Mutating a nanobody against an NTF2 family protein

The target was a nuclear transport factor 2 (NTF2) family protein from Actinomycetes.

Target sequence: MSDGAQDIPTSSPPAWAHEIGVLSLGPVSEVPSSLAEIADRMLIQETASRYALAYDERRLDVLADVFAEDVTFAYSISGGGYGESKGRETVIAWLHEIMQGQTDQRRHVCANFVVEELAADRAVVTTYLALFASDTETRLVTTGFYRMELCKSDGKWRLSYVYDGLDRPF

Starting nanobody, numbered sequentially along its chain: EVQLVESGGGLVQTGDSLRLSCAASGSIFSGSVMAWFRQAPGKQRELVARVNGEGDAYYADFAKVRFTISRDTAKQTVYLQMSSLRPEDTAVYYCAVLTPTGDYWGQGTQVTVSS

All structures and outcomes described here were computed with a structural model and remain unverified by experiment.

Candidate 1. The binder with S27R was predicted to be a far weaker hit than the starting design. In CDR1, the backbone of S27 had hydrogen-bonded to the target's helical residue E97. Arginine might in principle pair with that glutamate, but no reliable complex emerged, suggesting that the long side chain was hard to accommodate. The starting sequence remained the working design.

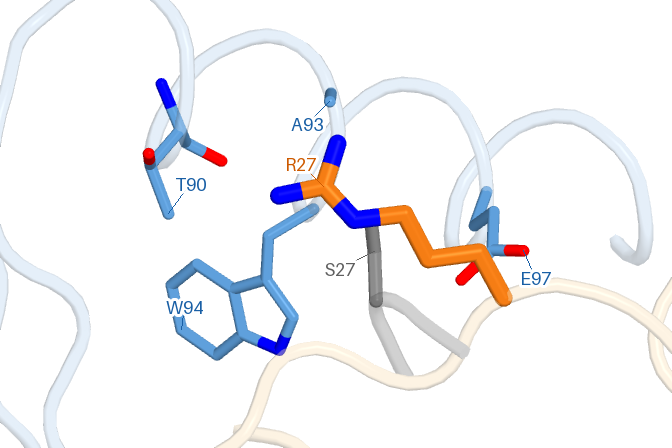
S27R overlaid on the earlier pose near target A93, W94 and E97, with the old side chain gray, the new one orange and target residues blue. The close-ups each come from a single predicted structure, whose polar contacts are dashed; the discussion ignores those that don't recur across predictions.

Candidate 2. Taken alone, the L98P variant was predicted to bind much less tightly than the working design. This CDR3 leucine had rested against target I77 and made a backbone hydrogen bond to target Y75. The model could not place the variant with confidence. Proline lacks an amide hydrogen and restricts the backbone, either of which could have disrupted that pairing. The mutation was dropped.

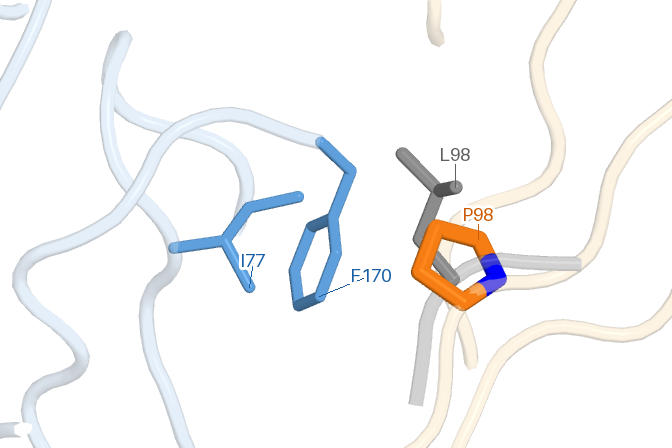
L98P overlaid on the earlier pose beside target I77 and F170.

Candidate 3. With G31F, the binder was expected to bind more tightly. The CDR1 glycine had formed a backbone-to-backbone hydrogen bond with target E84. Phenylalanine gave up that bond and lay against target E84, S85, T90 and W94, while binder S27 also came into contact with W94. The added packing may have offset the lost bond in this background. This became the working design.

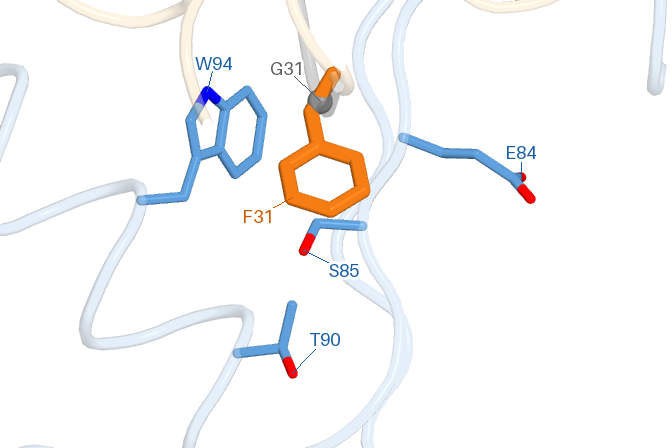
G31F among target E84, S85, T90 and W94.

Candidate 4. Carrying T101D and D103Y in CDR3, the binder was a stronger predicted hit than the working design. D101 kept the threonine's hydrogen bonds to target Y55, Q102 and R106, turned a packing contact with H108 into a hydrogen bond, and added a salt bridge to R106. A carboxylate suits such a cluster of donors around a positive charge. Y103 gave up the aspartate's salt bridge to target R168, but extended its packing from F170 to I77 and P169. Both mutations were carried forward, although their contributions could not be separated.

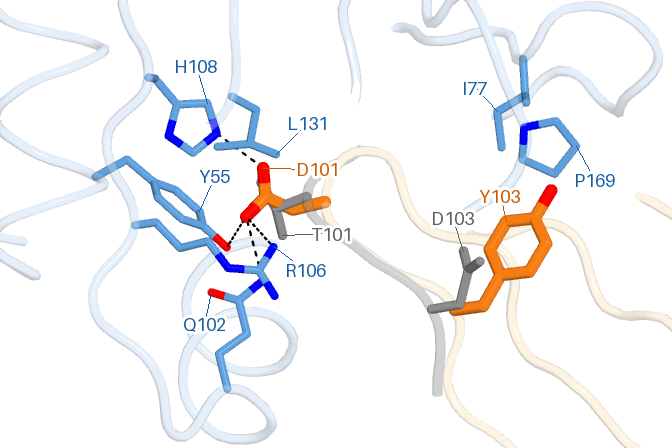
T101D and D103Y with target Y55, I77, Q102, R106, H108 and P169.

Candidate 5. The variant combining F31Y in CDR1 with R50E in CDR2 was predicted to bind less tightly than the working design. Y31 retained packing on target S85, T90 and W94, lost it on E84, and gained a backbone hydrogen bond to Y75. E50 still touched target G80, but hydrogen-bonded to the backbone of G81 where arginine had packed. Binder V33 and L98 gained some packing, yet D101 lost its contacts with target Y55 and its backbone bond to Q102. Those losses may explain the decline. Neither mutation was kept.

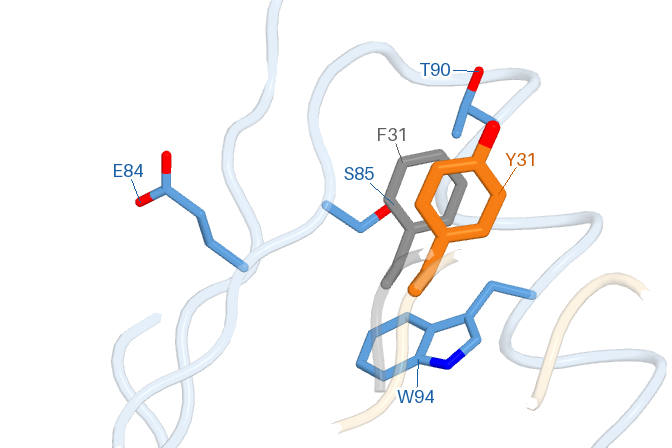
F31Y beside target E84, S85, T90 and W94.

Candidate 6. With S32A and D101S, the binder was expected to bind far less tightly, and no dependable pose was found. Alanine removed the hydroxyl of S32, the CDR1 residue that had hydrogen-bonded to target W94. Serine at 101 could not reproduce the salt bridge to target R106. Either loss could have mattered, and the pair was discarded.

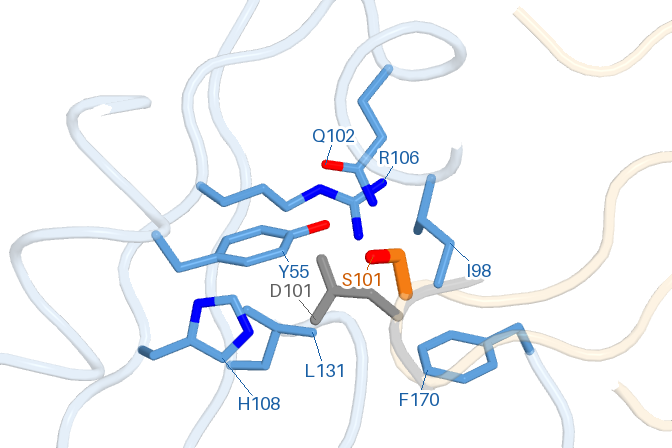
D101S overlaid on the earlier pose near target Y55, Q102, R106 and H108.

Candidate 7. The binder with S32A and T99D was modelled as a much weaker hit than the working design. Its placement on the target was uncertain. Besides removing the serine hydroxyl again, this candidate put a charge in CDR3 where threonine had leaned on the nonpolar target I98, plausibly at a cost in desolvation. S32A was never tested alone, so its share was unresolved. The working design stood.

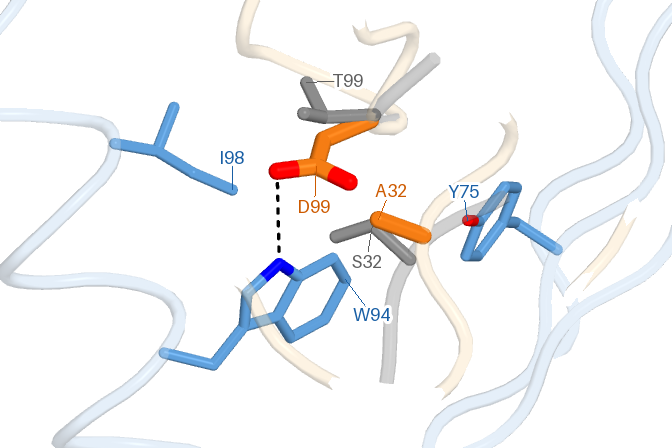
T99D and S32A with target Y75, W94 and I98.

Candidate 8. On its own, N52Y was predicted to leave the binder far less tightly bound than the working design. The CDR2 asparagine had hydrogen-bonded to the backbone of target Y82. Tyrosine instead lay along the strand from Y82 to E84 and bonded to the E84 backbone, and an unfavorable approach between binder E54 and target E84 disappeared. These apparent gains did not explain the result, though the original bond may have been important. N52 was retained.

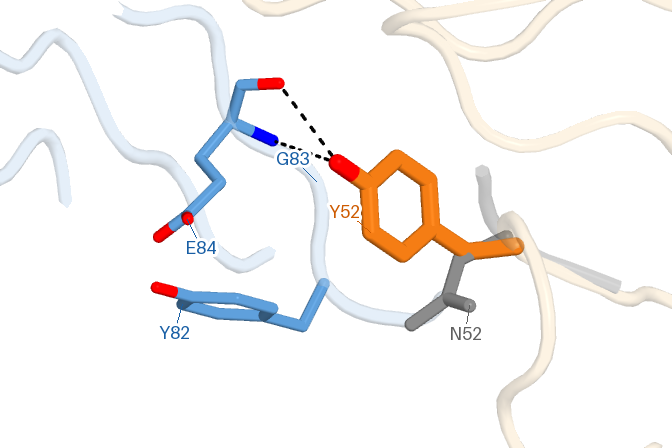
N52Y along target Y82, G83 and E84.

Candidate 9. With T99R and Y103H in CDR3, much looser binding was expected. No trustworthy complex was obtained. Arginine brought bulk and charge to the position facing target I98, while histidine offered a smaller, more polar ring where tyrosine had covered target I77, P169 and F170. Both may have matched these nonpolar surfaces poorly, and neither was adopted.

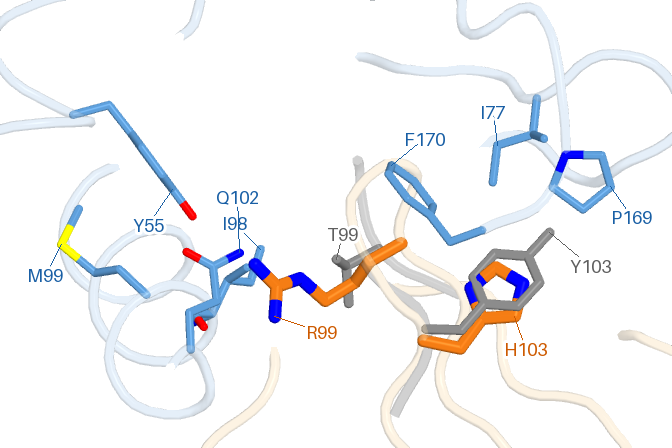
Y103H and T99R overlaid on the earlier pose near target I77, I98, P169 and F170.

Candidate 10. The binder with F31G, a return to the original CDR1 residue, was predicted to be a stronger hit than the working design. Glycine surrendered the ring's packing and recovered the backbone bond to target E84. Binder S27 gained contact with target A93, while P100 drew away from target F73 and I98, and Y103 from I77. The contacts did not explain why opposite mutations had each helped. The preference at 31 may have depended on the intervening changes in CDR3. This became the working design.

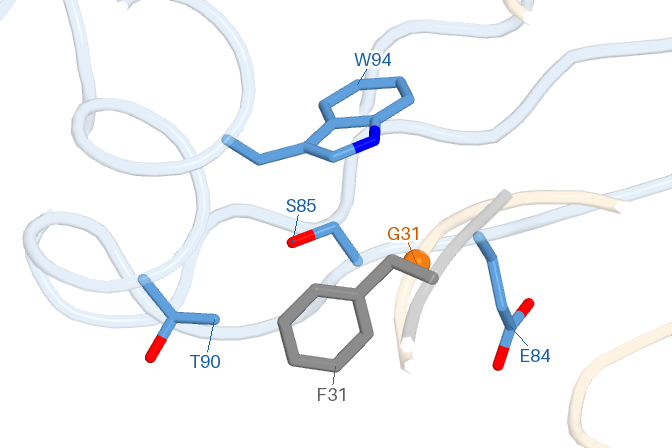
F31G beside target E84, S85, T90 and W94.

Candidate 11. Taken together, P100Q and Y103R in CDR3 gave a variant predicted to bind the target less tightly than the working design. Glutamine preserved the proline's contacts with target Y75 and W94 and reached F73, but placed a flexible, polar group among aromatic rings. Arginine kept target F170 and lost P169. Binder V2 gained contact with target I98, while binder Y104 lost target G101. Reduced loop rigidity or poorer ring packing could have been responsible. Both mutations were set aside.

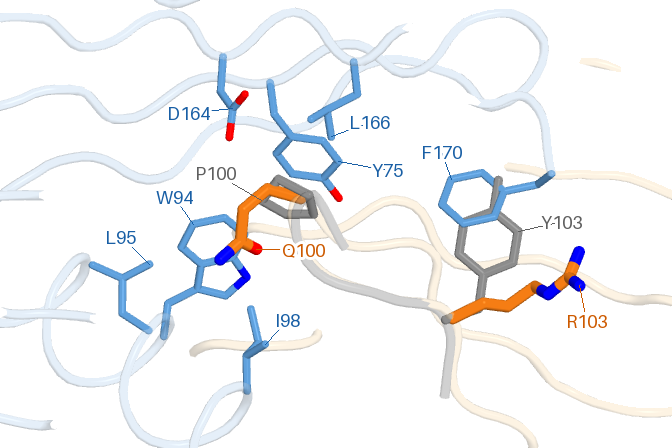
P100Q and Y103R with target Y75, W94, I98 and F170.

Candidate 12. With S27R and P100T, the binder was expected to bind far less tightly. The model settled on no credible arrangement. S27 had touched target A93 and hydrogen-bonded to E97, and binder P100 had nestled against target Y75 and W94. Since S27R alone had fared as poorly in an earlier background, little could be concluded about the threonine. The pair was dropped.

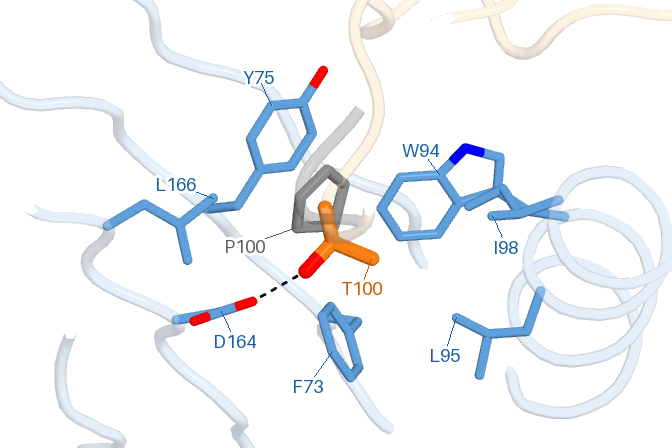
P100T among target F73, Y75, W94 and I98.

Candidate 13. The binder with D101I was a far weaker predicted hit than the working design, and could not be positioned reliably. Isoleucine offered neither a charge for target R106 nor side-chain hydrogen bonds for Y55, Q102 and H108. This single mutation supported the inference that the site favored a polar partner, and D101 stayed.

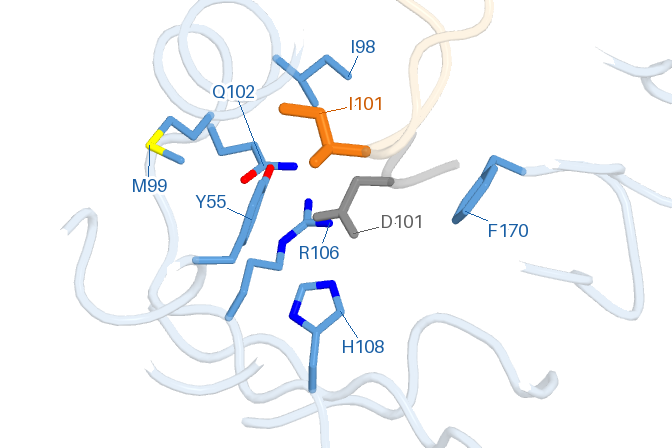
D101I overlaid on the earlier pose near target Y55, Q102, R106 and H108.

Candidate 14. The variant with S27Y and G102Y was predicted to bind much less tightly than the working design. It yielded no convincing pose. One ring replaced the small serine beside target A93 and E97, and the other replaced a CDR3 glycine that had only grazed target F170. Crowding at 27 would agree with the arginine variants, but the loop may also have needed glycine's flexibility. Neither mutation was retained.

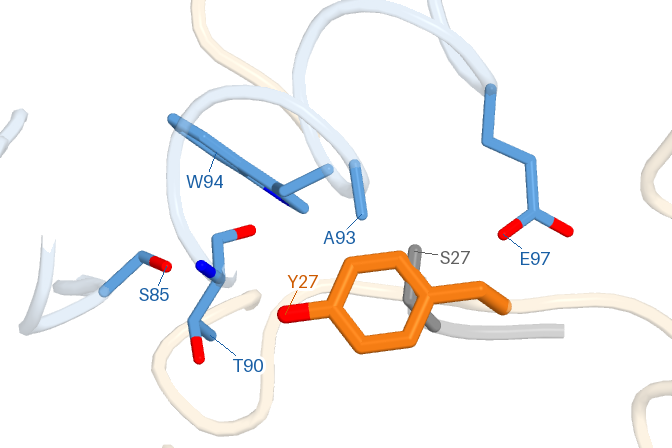
S27Y overlaid on the earlier pose near target A93, W94 and E97.

Candidate 15. With L98W in CDR3, the binder was expected to bind far less tightly. Tryptophan kept the leucine's backbone bond to target Y75 and its contact with G80, and binder P100 regained packing on target F73 and I98. The contacts offered no explanation, although the large indole may have strained the loop. The mutation was not kept.

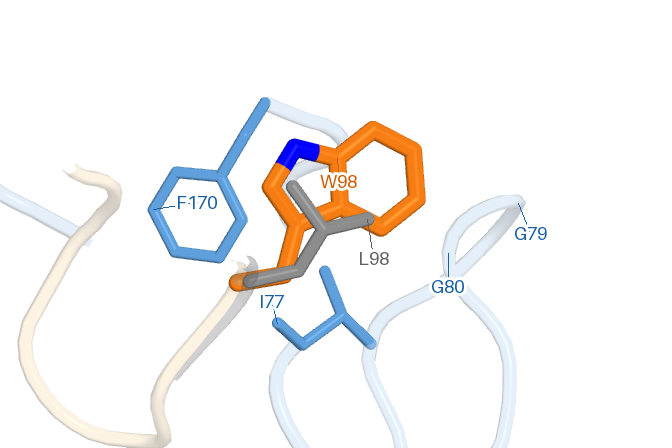
L98W near target I77, G79, G80 and F170.

The best design was candidate 10, which differed from the start only by T101D and D103Y. It was predicted to bind far better than the starting nanobody, with a confidently modelled interface.

Final sequence: EVQLVESGGGLVQTGDSLRLSCAASGSIFSGSVMAWFRQAPGKQRELVARVNGEGDAYYADFAKVRFTISRDTAKQTVYLQMSSLRPEDTAVYYCAVLTPDGYYWGQGTQVTVSS

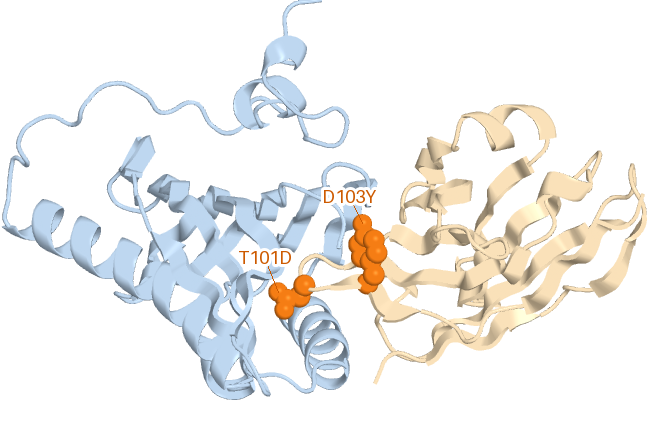
The final complex, with the target pale blue, the binder pale orange and the side chains that differ from the start as orange spheres.

The predictions favored a binder that met the target's polar cluster of Y55, Q102, R106 and H108 with an aspartate at 101, accompanied by a tyrosine at 103 against target P169 and F170. Compact side chains appeared to suit the nonpolar surface nearby, with binder P100 against target Y75 and W94, and binder I28 and T99, along with Y104, against target I98. Along the target's strands, the preferred design used backbone hydrogen bonds from binder V33 and L98 to Y75 and from G31 to E84, with binder N52 bonding to the Y82 backbone. Small serines at binder 27 and 32 engaged target E97 and W94.

The clearest changes to avoid, on these predictions, were arginine at binder 27, tyrosine at 52, proline or tryptophan at 98, and isoleucine at 101. Charge at 99, alanine at 32 and replacement of binder P100 or Y103 were disfavored only in combination with other mutations. Additional contacts alone were an unreliable guide to predicted binding on this target.